A binding site built mostly from helices poses a mixed chemical problem: a binder must cover the exposed nonpolar side chains while accommodating the charged ones among them. The site on bacteriohemerythrin from Bryobacterales was of this kind, and the binder was a nanobody (VHH).

Target sequence: MAFLDWQESFSVKVPELDQQHRRLVDMINRLHDALKAGGDPHVAASILDDLVVYTRHHFSTEERFMEECGYPELEDHRRRHRAMEARVGAFRQEAGEGTIRFQLRLMNFLKEWLQKHILETDMRYSSHVAARHRQ

Starting nanobody: QVQLQESGGGLVQPGGSLRLSCAASGSPRNYPTYGWYRQDPGKGRELVALIFAKPDAEYAGSVKGRFTISRDNAKNTVYLEMSSLKPEDTAVYYCNAFVNSKNKYPTEFWGQGTQVTVSS

All structures and outcomes here were predicted by computer, and none was measured. Residues are numbered sequentially along each chain, without an antibody numbering scheme, and every mutation was in the binder.

## Trial 1: Position 50

The first mutation was L to V at position 50, in CDR2, where leucine rested against target Y54 and H57. The variant's affinity was estimated to be far lower than that of the starting design. No reliable complex emerged, suggesting that the shorter, branched valine could not reach those rings.

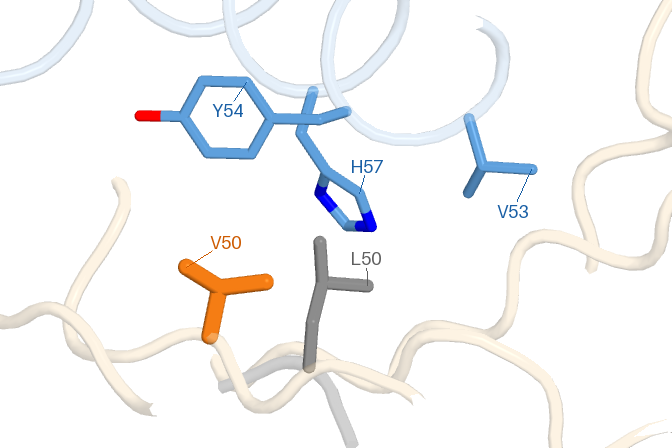
L to V at position 50, with the old side chain gray, the new one orange, and target V53, Y54 and H57 blue. Dashes in these pictures mark polar contacts in a single prediction; the text counts only contacts that most of the models share.

## Trial 2: Position 32

P to H at position 32 replaced a CDR1 proline that had no lasting contact with the target. Predicted binding improved, and the mutation was kept. Histidine lay against target D49 and hydrogen-bonded to D50, probably giving this acidic patch a useful polar partner.

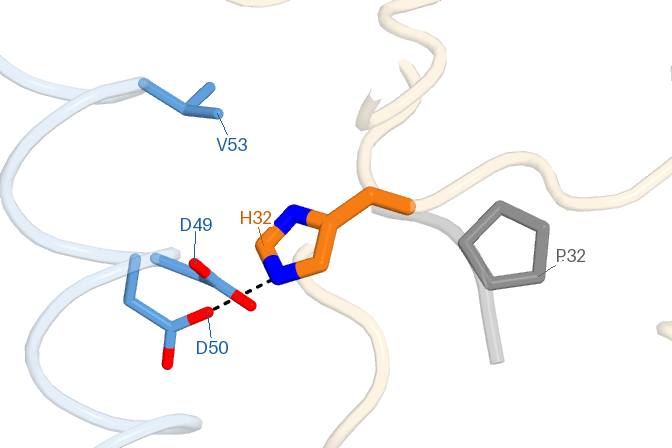
P to H at position 32, beside target D49, D50 and V53.

## Trial 3: Position 105

Y to R at position 105 replaced a CDR3 tyrosine that touched target V52, R56, E85 and V88 and hydrogen-bonded to the V52 backbone. The mutation appeared to hurt predicted binding severely. No dependable binding arrangement was found; arginine may have been a poor substitute for a ring beside two valines.

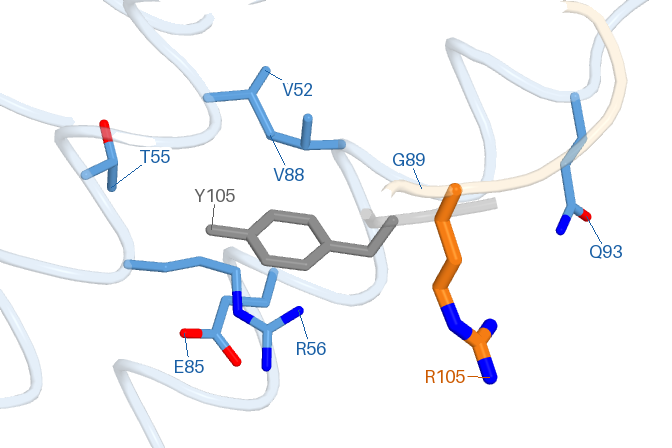
Y to R at position 105, near target V52, R56, E85 and V88.

## Trial 4: Position 100

N to S at position 100 shortened a CDR3 residue that both packed against and hydrogen-bonded to target D49. Estimated affinity fell below that of the best design so far. Serine kept the bond but lost the packing, which suggested that reach mattered. Elsewhere, binder Y37 lost its hydrogen bond to target H57, although binder E46 gained a salt bridge to target R64.

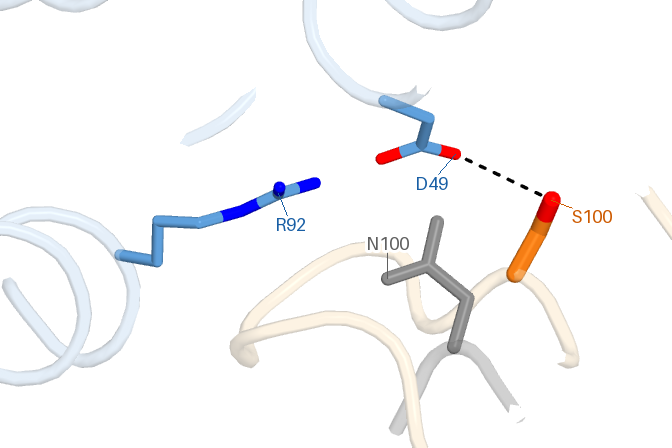
N to S at position 100, beside target D49 and R92.

## Trial 5: Position 54

K to Y at position 54 replaced a CDR2 lysine that only grazed target S46. Computed binding deteriorated. Yet tyrosine touched target R30, V43 and I47, and the backbone of binder A53 gained a hydrogen bond to target D50. These contacts did not explain the decline.

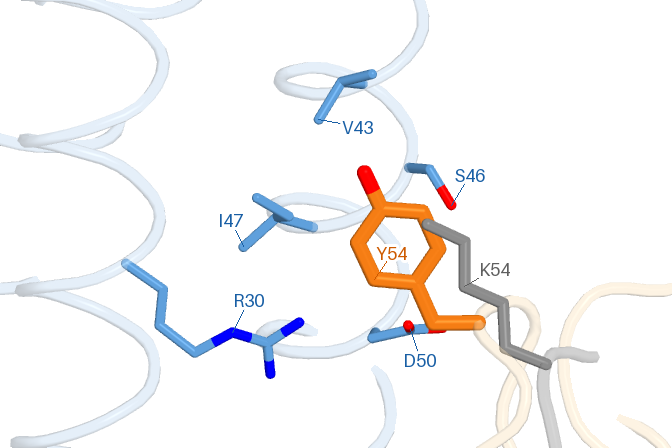
K to Y at position 54, near target R30, V43, S46 and I47.

## Trial 6: Position 105

Y to E at position 105 removed the ring lying against target V52, R56, E85 and V88. This seemed to weaken modelled binding. Glutamate formed a salt bridge with target R56, which apparently could not repay the lost packing and backbone hydrogen bond. Binder K43 also came near the like-charged target R64.

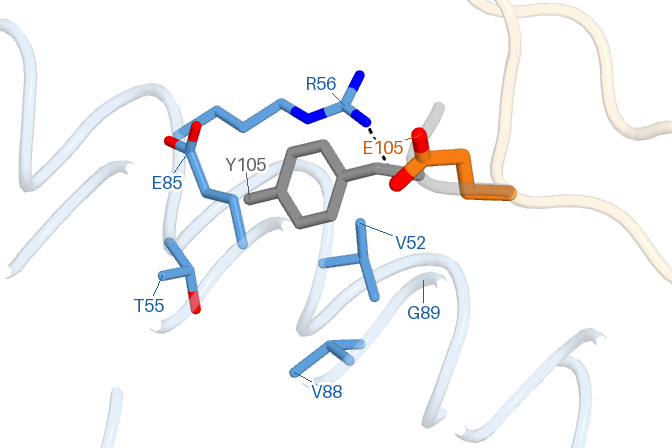
Y to E at position 105, near target V52, R56, E85 and V88.

## Trial 7: Positions 50, 52 and 98

This trial combined L to V at position 50, F to Y at 52 and F to G at 98. The leucine had touched target Y54 and H57, F52 had covered target M27, D50 and Y54, and F98 had met target V53 and R56. Affinity was estimated to be far lower, and no credible complex formed. The valine, already damaging alone, could have been sufficient cause.

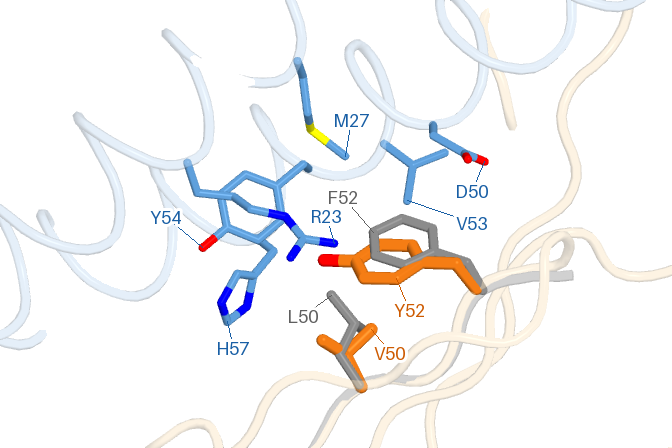
F to Y at position 52 and L to V at 50, overlaid on the earlier design's pose near target M27, D50, Y54 and H57.

## Trial 8: Positions 56, 98 and 103

D to P at position 56, F to Y at 98 and N to R at 103 came together. The old residues had, respectively, formed a salt bridge with target R23, covered V53 and R56, and touched Q93. Predicted binding deteriorated sharply. Without a trustworthy structure, the loss could not be traced to any one mutation.

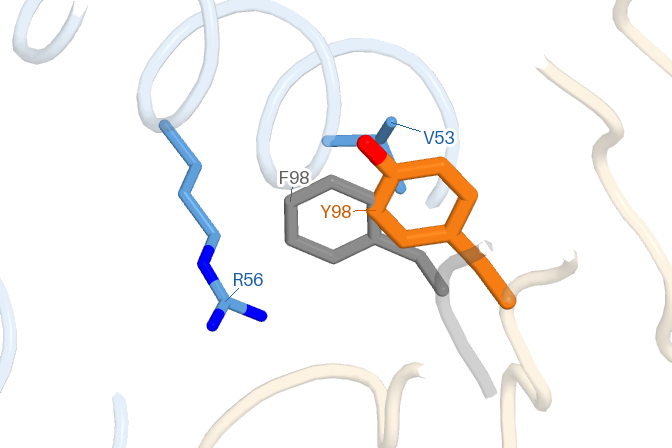
F to Y at position 98, beside target V53 and R56.

## Trial 9: Positions 58, 98 and 105

Next came E to Q at position 58, F to Q at 98 and Y to K at 105. The CDR2 glutamate had paired with target R23 and hydrogen-bonded to Y54, while the two rings spanned target V52, V53, R56, E85 and V88. The set appeared to hurt computed binding greatly, leaving the nanobody's placement uncertain. Losing two aromatic surfaces was a plausible cause.

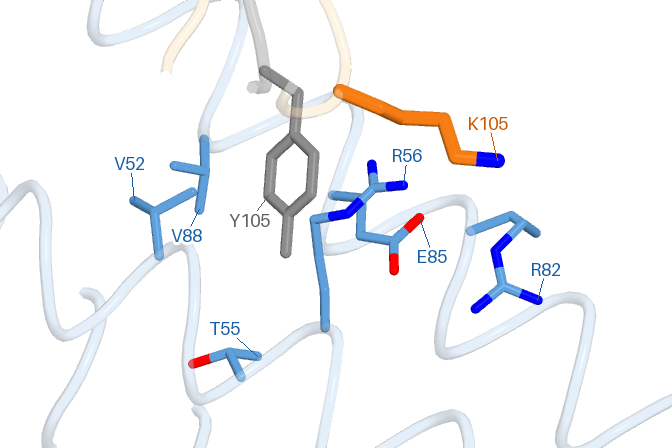
Y to K at position 105, near target V52, R56, E85 and V88.

## Trial 10: Positions 33, 52 and 98

T to F at position 33 accompanied F to I at 52 and F to R at 98. The CDR1 threonine had touched target V53, and the phenylalanines had covered target M27, D50, V53, Y54 and R56. Estimated affinity was far lower, with no convincing bound structure. Reshaping three packing residues at once may have spoiled the fit.

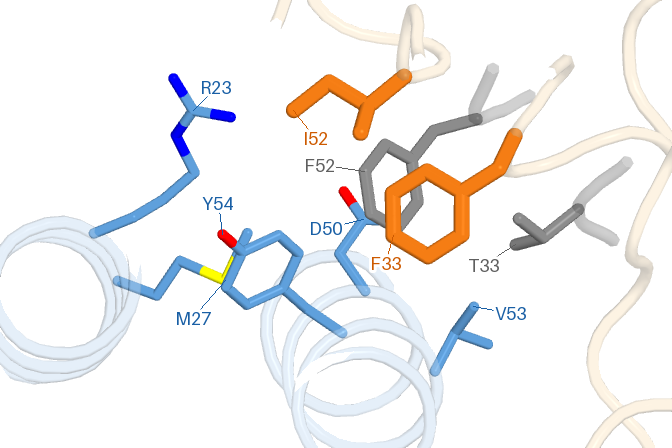
F to I at position 52 and T to F at 33, near target M27, D50, V53 and Y54.

## Trial 11: Position 100

N to M at position 100 replaced the asparagine that packed against and hydrogen-bonded to target D49. Predicted binding improved, and M100 was carried forward with H32. Methionine kept the packing without the bond, while the backbone of binder S101 gained a hydrogen bond to target R92. Together with the serine result, this suggested that covering D49 mattered more here than bonding to it.

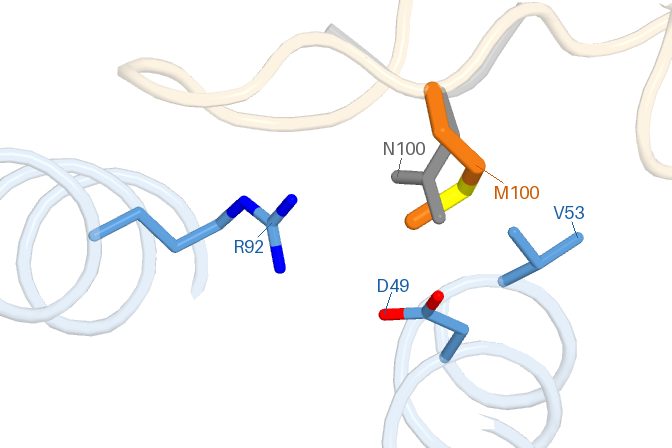
N to M at position 100, beside target D49, V53 and R92.

## Trial 12: Position 106

P to L at position 106 replaced a CDR3 proline seated on target V52 and V53. The mutation seemed to hurt modelled binding. Leucine touched only V53. Despite some new contacts elsewhere, binder Y105 lost its packing against target V52, and binder S101 and K104 lost backbone hydrogen bonds to target R92. Proline's rigidity had probably helped shape the loop.

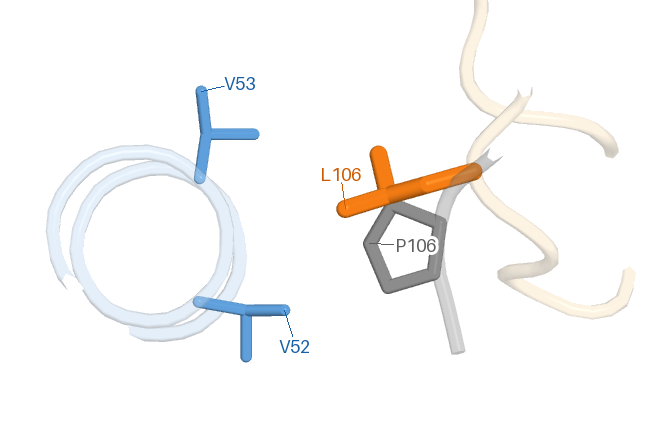
P to L at position 106, beside target V52 and V53.

## Trial 13: Position 98

F to Y at position 98, now made alone, added a hydroxyl to a CDR3 ring that by then touched target V53, R56 and H57. Affinity was estimated to be lower than that of the best design so far. Among other shifts, both this ring and binder Y37 lost their packing against target H57, although binder L47 gained some. The hydroxyl may have fitted poorly there.

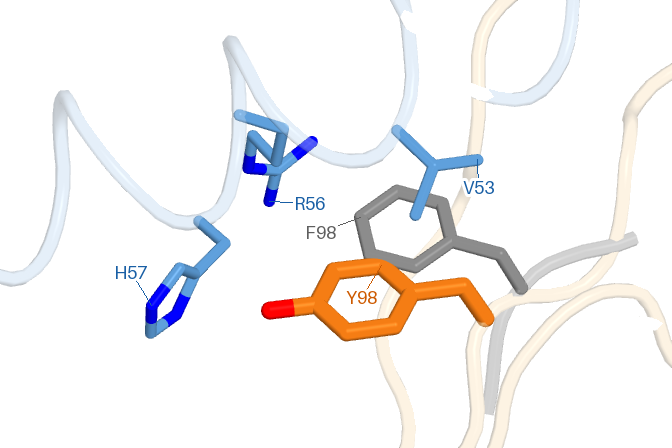
F to Y at position 98, beside target V53, R56 and H57.

## Trial 14: Positions 55, 57 and 58

CDR2 received P to S at position 55, A to P at 57 and E to N at 58. Only the glutamate had made steady contacts, with target R23 and Y54. Computed binding improved, and all three mutations were kept.

S55 hydrogen-bonded to target D50 through both backbone and side chain, and P57 brushed target R23. N58 exchanged the salt bridge to R23 for a hydrogen bond and stayed against Y54. Binder H32 and A53 also gained hydrogen bonds to D50. This richer network was a likely reason, though no mutation could be credited alone.

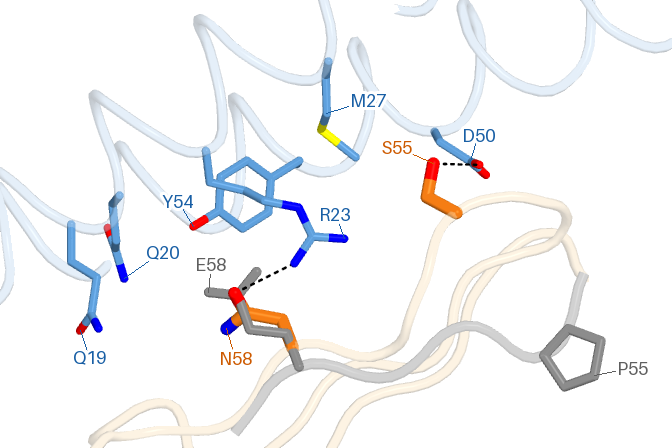
E to N at position 58 and P to S at 55, near target R23, D50 and Y54.

## Trial 15: Position 103

N to R at position 103 changed a CDR3 residue whose backbone hydrogen-bonded to target E97. The mutation seemed neutral for predicted binding and was not kept. The backbone bonded to target Q93 instead, and binder N58 lost its bond to target R23. The side chain at 103 probably contributed little.

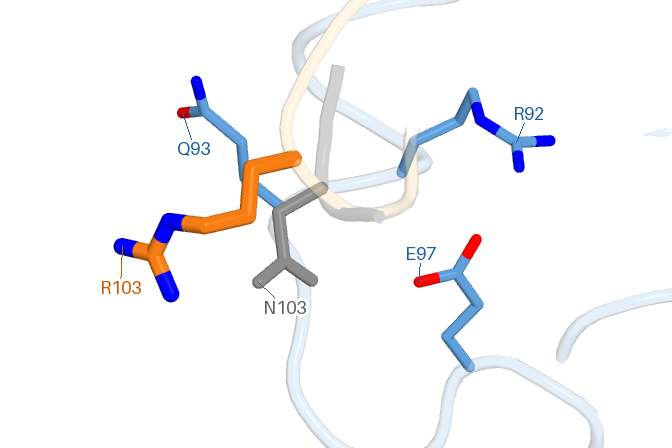
N to R at position 103, near target R92, Q93 and E97.

## Trial 16: Position 101

S to M at position 101 changed a CDR3 residue whose backbone hydrogen-bonded to target R92. Estimated affinity stayed close to that of the best design so far, and serine was retained. Binder N58 again lost its bond to target R23, but the bond to R92 survived, presumably because it needed no particular side chain.

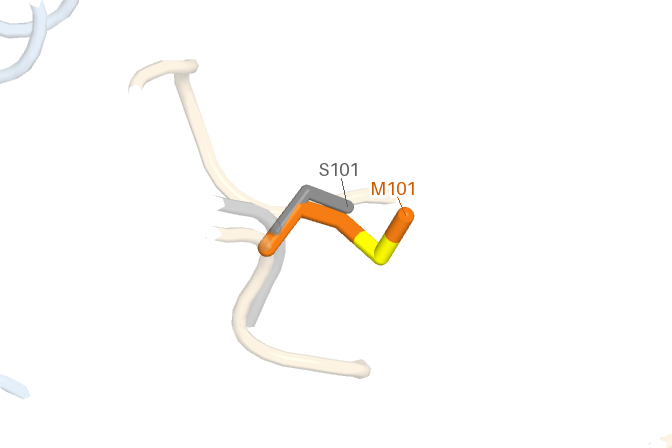
S to M at position 101, with no target residue near enough to be drawn.

## The resulting design

The best design overall came from trial 14 and was predicted to bind far better than the starting nanobody. It carried the new residues H32, S55, P57, N58 and M100.

Final sequence: QVQLQESGGGLVQPGGSLRLSCAASGSPRNYHTYGWYRQDPGKGRELVALIFAKSDPNYAGSVKGRFTISRDNAKNTVYLEMSSLKPEDTAVYYCNAFVMSKNKYPTEFWGQGTQVTVSS

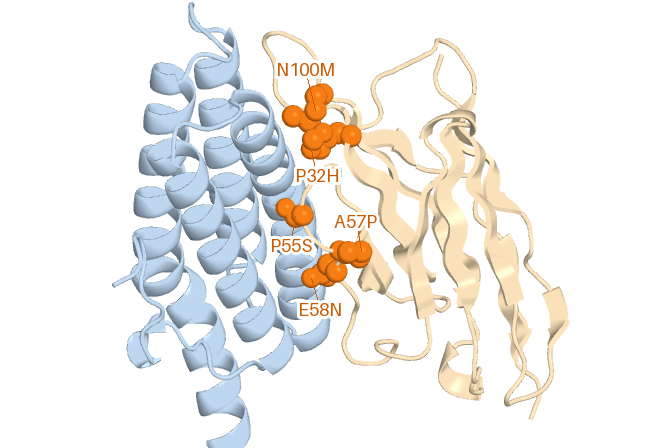
The whole final complex, with the target pale blue, the binder pale orange, and side chains that differ from the start as orange spheres.

For this target, the predictions favored a nonpolar core over the helix bearing V52, V53, Y54 and H57. In the binder, that meant leucine at 50, phenylalanine at 98, tyrosine at 105 and proline at 106. Binder T33 and F52 also packed there, but were never mutated alone.

Around this core, the predictions favored hydrogen-bond donors facing target D50, namely histidine at 32 and the revised CDR2 containing serine at 55, along with methionine at 100 to cover target D49. Binder E108 kept a salt bridge to target R56, while positions 101 and 103 made contact through their backbones and tolerated the substitutions tried. The predictions argued against shortening the side chain at 50 or 100, placing a charge at 105, replacing the proline at 106 with leucine, and introducing tyrosine at 54 or 98.